# Designing a minibinder for a bacterial Dabb family protein

Target, a bacterial Dabb family protein: MGLPSIENRTVGDCIKHIVMWSVAGANETEKDQAAAAIKLRFEGLRGLIPGLLHLEIGVDFSRVSYACDVVLYSEFSSKEALAAYATHPAHLKVRDELEGMRIARHQVDYVQDGEAVASSSGRALSSAV

Starting binder: NNYALANMSRKEFMVAFATYVEYFKEKKKARLGIEDEKVEVELSEEEMEEAFEEFLDTMENYQW

Every structure and binding outcome here comes from prediction, and none from measurement.

## Round 1

Q: Binder W64 rests against target H17, L82, Y85, A86 and H91, while T58 and Q63 only graze the target. Do T58W, Q63W and W64I make the binder stickier?

A: No, it is predicted to be far less sticky, with no reliable bound pose. Losing the terminal aromatic ring may matter, as may crowding from two new tryptophans. The starting binder remains the parent sequence.

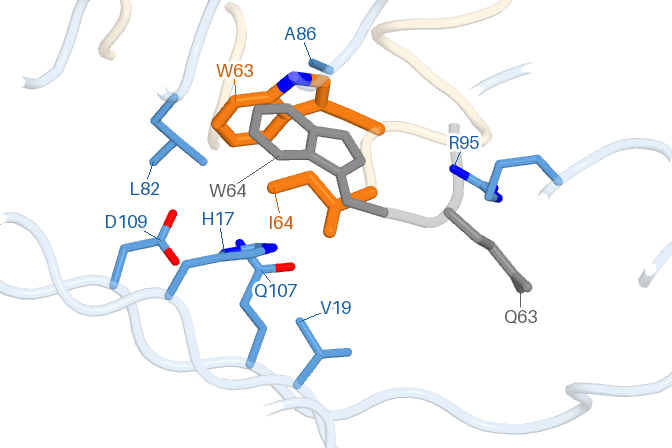
W64I and Q63W near target H17, L82, A86 and R95, with old side chains gray, new ones orange and target residues blue. In every panel, a dashed line is a polar contact in that particular model; the discussion ignores those that don't recur across predictions.

## Round 2

Q: In the binder's first helix, T19 meets target A84 and H88; binder T58 and Q63 make only glancing contact. Is binding better after T19L, T58V and Q63E, or not?

A: It is not; predicted binding is worse. L19 also reaches target P89, and binder Y23 hydrogen-bonds to target D96, but binder M8 and V15 lose their contacts. The larger leucine may lift that end of the helix.

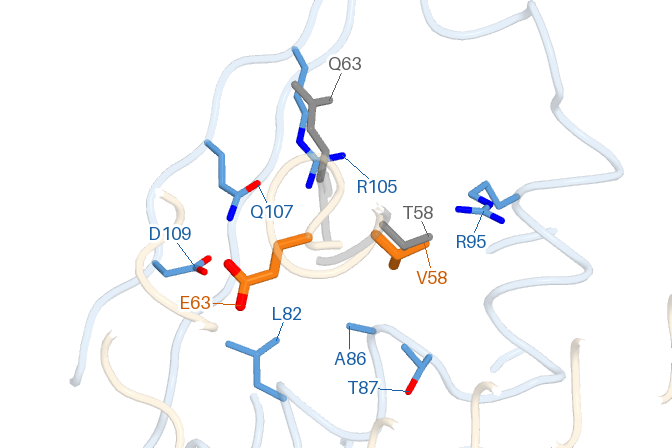
Q63E and T58V near target A86, T87, R95 and R105, with the old binder overlaid on the new pose.

## Round 3

Q: Binder E12 touches target K79, E80 and A83, Y20 lies on target T87 and L92, and Q63 is peripheral. Should I expect E12N, Y20S and Q63I to boost binding?

A: No, expect a steep decline. No dependable complex emerges, plausibly because serine cannot cover the surface that the tyrosine ring does.

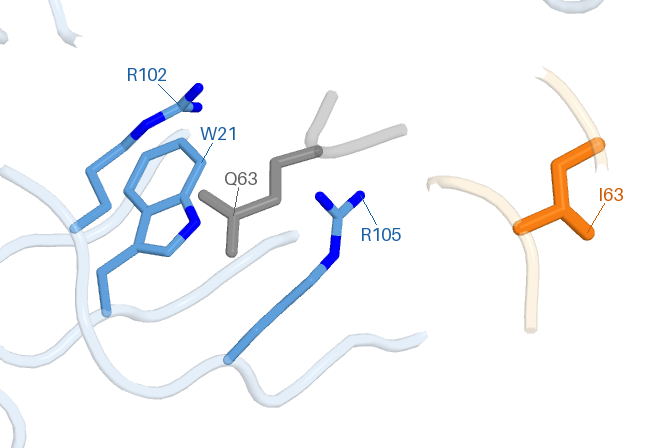
Q63I near target W21, R102 and R105, with the variant overlaid on the earlier pose.

## Round 4

Q: Binder A16 sits against target A83, its backbone hydrogen-bonded to target T87. T19 meets target A84 and H88, and binder R31 has no steady partner. What verdict describes the effect of A16N, T19S and R31K on binding?

A: Decline. The predicted loss is large and the binder's placement uncertain. Asparagine may be too big where the helices approach so closely.

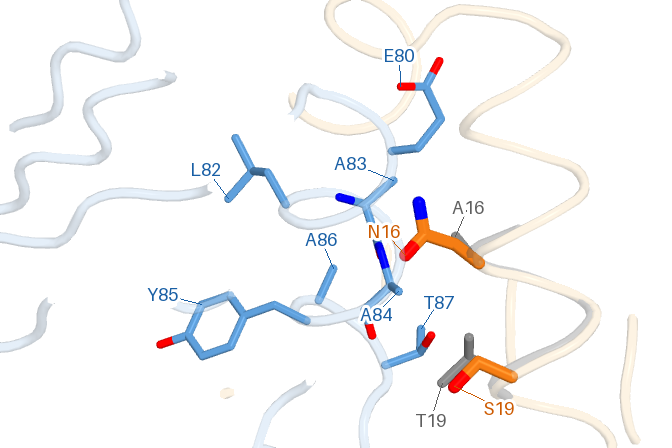
A16N and T19S near target A83, A84 and T87, with the variant overlaid on the earlier pose.

## Round 5

Q: In the binder's tail, Y62 contacts and hydrogen-bonds to target A86 and H91. E12 lies near the like-charged target E80, and binder S9 is off the interface. Do S9M, E12R and Y62K make a gain-of-binding variant?

A: No, it loses heavily in predicted binding and finds no convincing pose. Arginine ought to suit target E80, but any benefit may be outweighed by its bulk or by placing lysine near target R95.

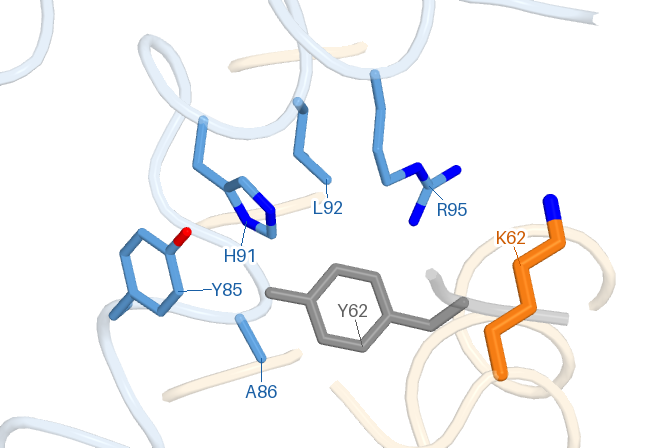
Y62K beside target A86, H91 and R95.

## Round 6

Q: Binder A16, Y20 and Y62 touch the target stretch from A83 to L92. Do A16G, Y20I and Y62A make the binder stickier?

A: No, it is modelled as much less sticky and cannot be placed reliably. Each mutation removes side-chain surface, and glycine may also loosen the first helix.

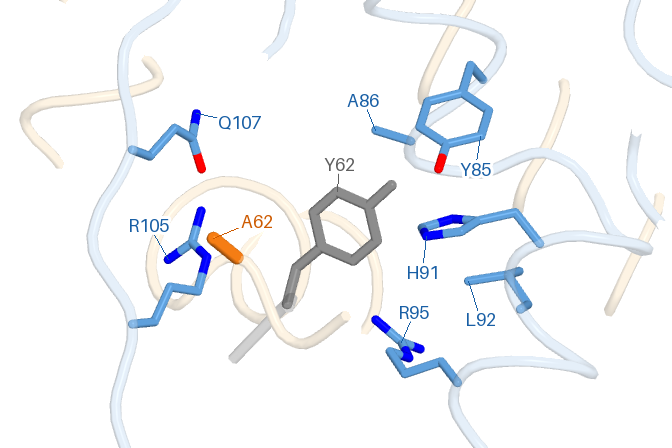
Y62A beside target A86, H91 and L92.

## Round 7

Q: Binder A4 has no lasting contact, V15 touches target E80 and A84, and W64 lies against a target patch including H17, L82 and Y85. Is binding better after A4R, V15A and W64F, or not?

A: Better, yes, and by a wide predicted margin. F64 settles on target A86, T87, H91 and L92, with a backbone hydrogen bond to target R105. A15 still touches target E80, while R4 stays free. Binder T19 gains hydrogen bonds to target T87 and the A84 backbone, and binder E26 reaches target P89. Smaller side chains may let the helix and tail seat more snugly, though their contributions cannot be separated. This becomes the parent sequence.

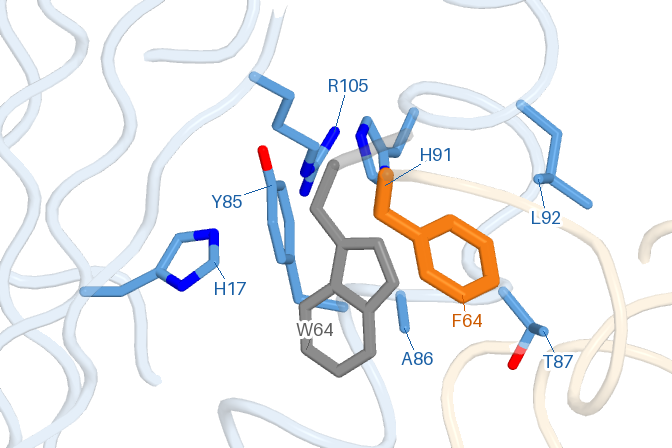
W64F among target A86, T87, H91, L92 and R105.

## Round 8

Q: Binder E12 contacts target K79, E80 and A83, T19 hydrogen-bonds to target A84 and T87, and Y62 now lies on target L92 and R95. Should I expect E12Q, T19S and Y62D to boost binding?

A: No, expect a sharp decline, without a trustworthy pose. Losing both the threonine methyl and the tyrosine ring may cost too much nonpolar contact.

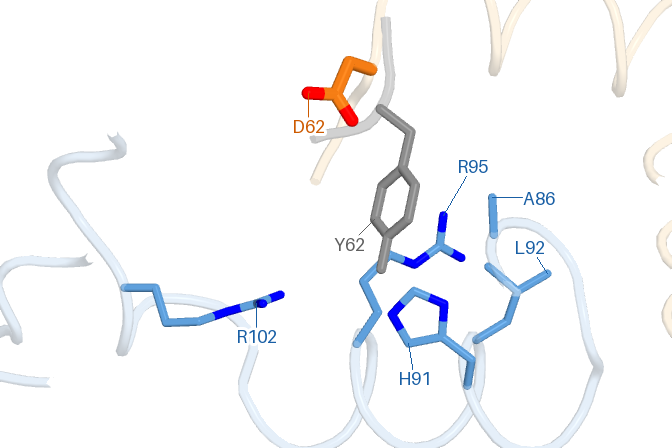
Y62D near target L92 and R95, with the variant overlaid on the earlier pose.

## Round 9

Q: Binder F13 and L56, one in each helix, make no steady target contact, while Y62 leans on target L92 and R95. What do F13I, L56V and Y62P bring to binding?

A: Improvement, as predicted by the modelling. P62 has no steady partner, but binder F64 trades target A86, T87 and H91 for target R102, I103 and A104. Proline restricts the backbone and may steer the tail toward this strand, although the helix mutations could also contribute. All three enter the parent sequence.

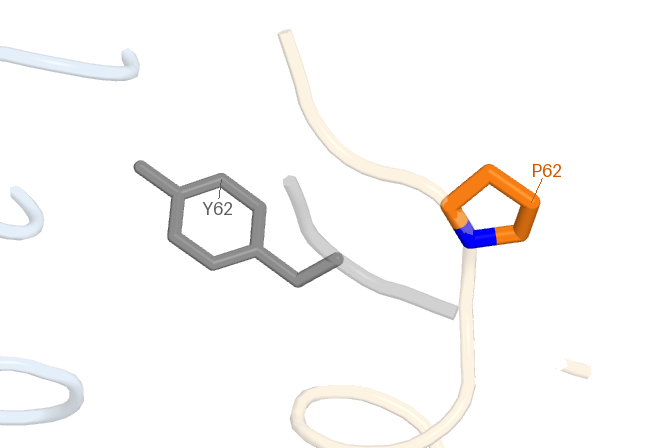
Y62P, with the old binder overlaid on the new pose and no target residue near enough to draw.

## Round 10

Q: Binder Y3 and V39 lie in loops and E54 in the second helix, none steadily touching the target. Should Y3S, V39E and E54Q be considered a gain-of-binding combination?

A: No, computed binding falls steeply. The new residues also stay off the target, so contacts do not explain the loss.

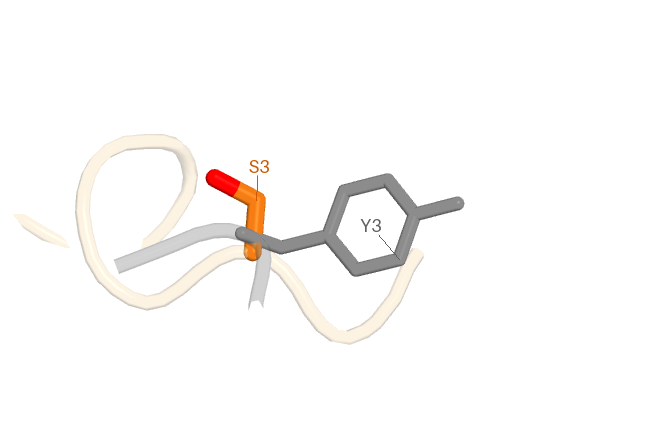
Y3S, with no target residue near enough to draw.

## Round 11

Q: Binder T19 meets target A84, T87 and H88, F64 rests on target R102, I103 and A104, and A30 is off the interface. Do T19S, A30E and F64W make the binder stickier?

A: No, it is predicted to be less sticky. S19 keeps the hydrogen bond to target A84 but loses the one to T87. W64 touches target R95, R102 and R105 but leaves I103 and A104, suggesting that the larger ring fits the strand less well.

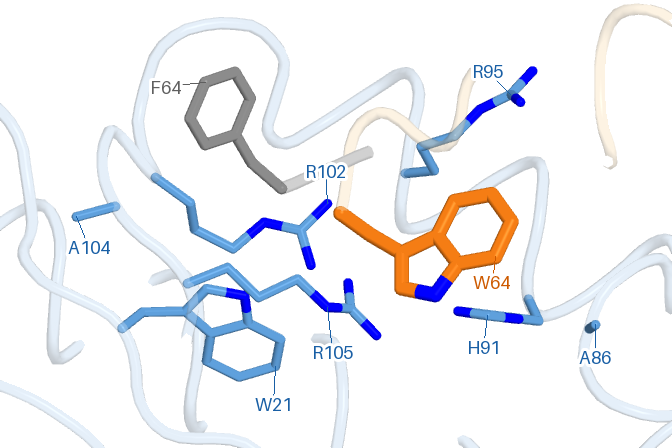
F64W beside target R95, R102, A104 and R105.

## Round 12

Q: Binder A16 and T19 flank target T87, and binder Y23 covers target P89 and L92. Is binding better after A16T, T19R and Y23V, or not?

A: It is not; the prediction is far worse, with no well-defined complex. Threonine and arginine probably crowd the tight helix contact, while valine lacks the reach of tyrosine.

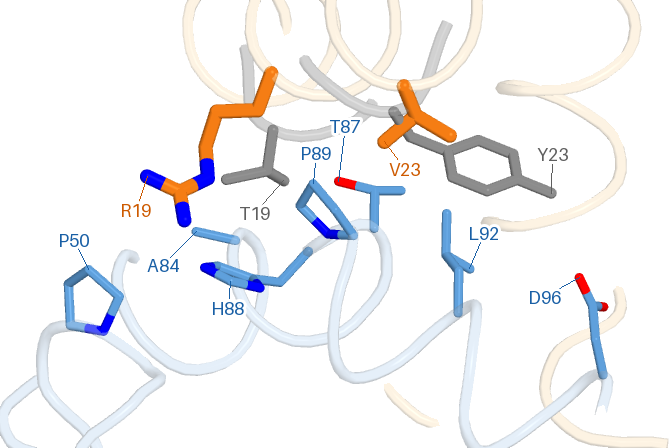
T19R and Y23V near target A84, T87, P89 and L92.

## Round 13

Q: Binder A15 touches target E80, T19 hydrogen-bonds to target A84 and T87, and E22 brushes target P89. Should I expect A15Y, T19Q and E22I to boost binding?

A: No, expect a large decline. Q19 keeps both hydrogen bonds, Y15 meets target A84, and I22 rests on target P89. However, the pose shifts, and binder K11 and E12 let go of target E80. The added bulk may pry that end away.

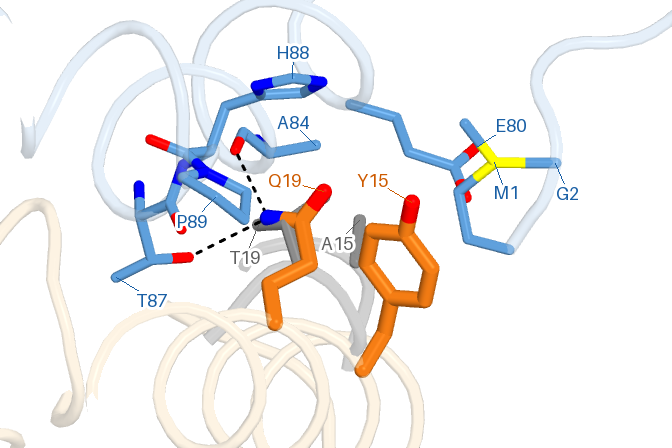
T19Q and A15Y near target E80, A84, T87 and P89.

## Round 14

Q: Binder K11 contacts target E80, A16 meets target A83 and T87, and E22 skims target P89. Which verdict sums up the binding consequence of K11A, A16P and E22K?

A: Decline. The modelled drop is severe, and no credible pose appears. Proline lacks the backbone NH that a helix needs, so it probably distorts the binding face.

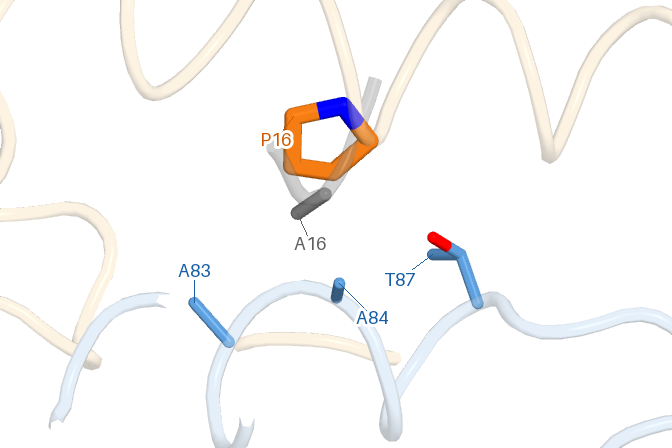
A16P beside target A83, A84 and T87.

## Round 15

Q: Binder A15 meets target E80, T19 engages target A84, T87 and H88, and binder F52 lacks a steady partner. Do A15V, T19N and F52Y make a gain-of-binding variant?

A: No, predicted binding is far weaker. V15 only grazes target A84, N19 lacks the hydrogen bond to target T87, and binder K11, E12 and A16 each lose contact. The larger residues may keep the helix from lying flush.

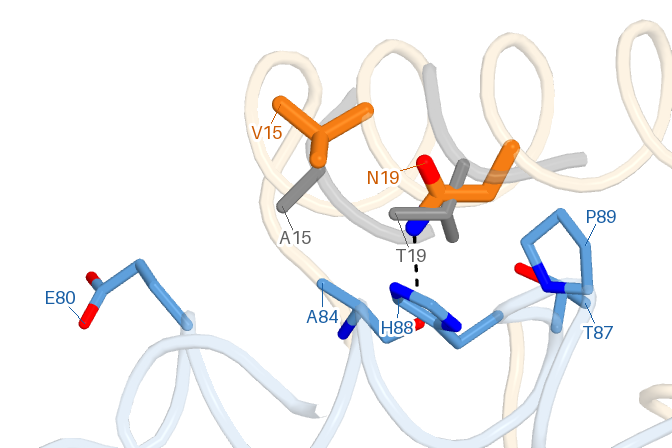
T19N and A15V near target E80, A84, T87 and H88.

## Round 16

Q: Binder T19 hydrogen-bonds to target A84 and T87, Y23 covers target P89 and L92, and F64 lies along target R102 to A104. Do T19V, Y23E and F64W make the binder stickier?

A: No, it is computed to be far less sticky, with its pose unresolved. Valine has threonine's shape without its hydroxyl, and glutamate likely suits the nonpolar patch poorly.

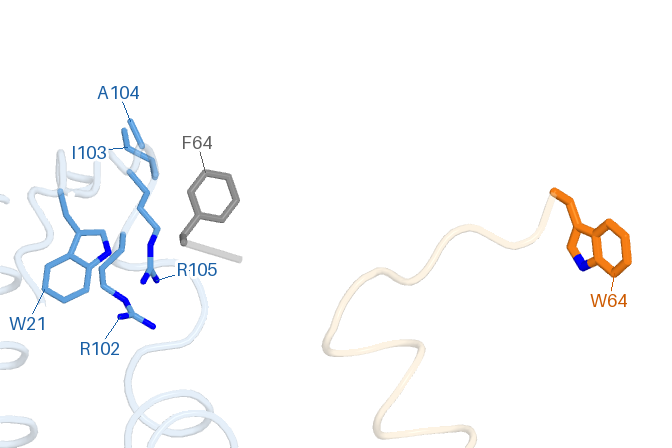
F64W near target R102, I103 and A104, with the variant overlaid on the earlier pose.

## Round 17

Q: Binder A15 touches target E80, T19 meets target A84, T87 and H88, and binder A18 has no regular contact. Is binding better after A15V, A18S and T19S, or not?

A: It is not; modelled binding is worse. S19 hydrogen-bonds to the target backbone at A84, T87 and H88, and V15 still meets target E80. Yet binder E12 approaches that same acidic residue, and F64 loses its backbone bond to target R105. Repulsion and a looser tail may explain the loss.

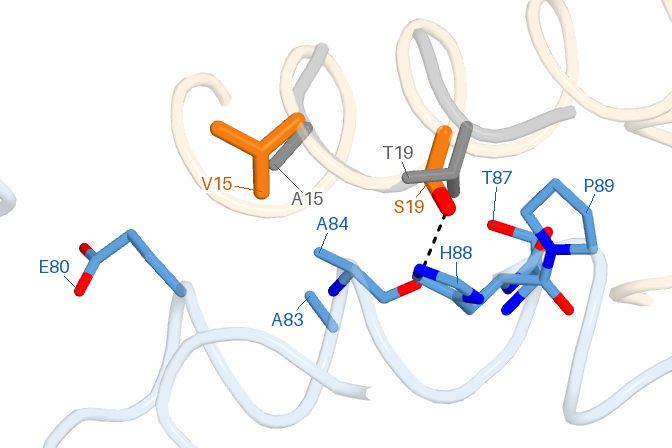
T19S and A15V near target E80, A84, T87 and H88.

## Round 18

Q: Binder E22 and T58 lightly touch target P89 and T87, respectively, while F64 rests on target R102, I103 and A104. Should I expect E22D, T58Y and F64R to boost binding?

A: No, expect a major decline. D22 contacts target P89, and Y58 hydrogen-bonds to target A86 and R95, but R64 retains only a backbone bond to target R95. A positive side chain probably fares badly among the target's arginines.

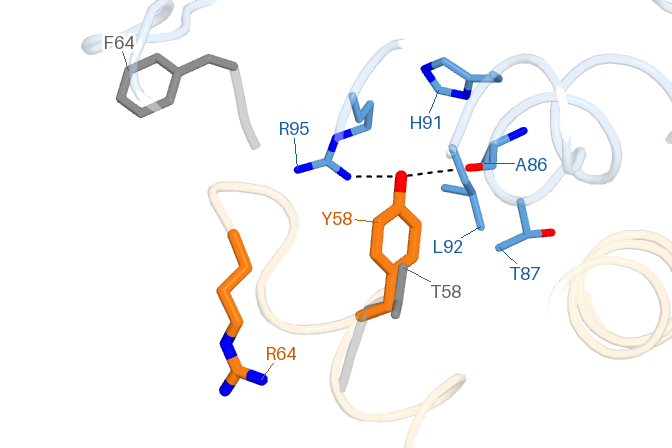
F64R and T58Y near target A86, T87, L92 and R95, with the old binder overlaid on the new pose.

## What this target wants from a binder

The best design comes from round 9. It carries A4R, F13I, V15A, L56V, Y62P and W64F, and is predicted to bind far better than the start, with a confidently modelled interface.

Final binder: NNYRLANMSRKEIMAAFATYVEYFKEKKKARLGIEDEKVEVELSEEEMEEAFEEFVDTMENPQF

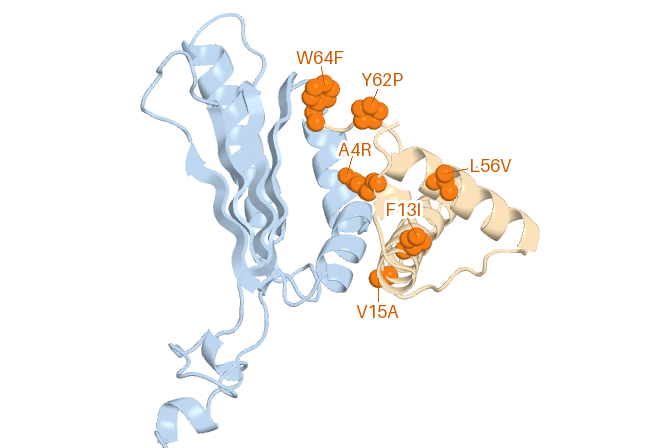
The final complex, with the target pale blue, the binder pale orange and side chains that differ from the start as orange spheres.

The predictions favor a binder helix lying close along target K79 to L92, with small alanines at 15 and 16. They favor threonine at 19, which both packs closely and hydrogen-bonds to target T87 and the A84 backbone. Binder Y20 and Y23 supply aromatic cover for target T87, P89 and L92, supported by binder E26 and F55, while binder K11 and E12 hold the end near target E80.

In the tail, the predictions favor proline at 62, glutamine at 63 hydrogen-bonding to target R95, and phenylalanine at 64. That last residue lies on target R102, I103 and A104 and makes backbone hydrogen bonds with target R95, R102 and R105.

They disfavor bulk at binder positions 15 and 16, helix breakers at 16, replacing T19, removing the rings at 20 and 23, and tryptophan or arginine at 64. Because the mutations always come in groups, each single-position preference is an inference.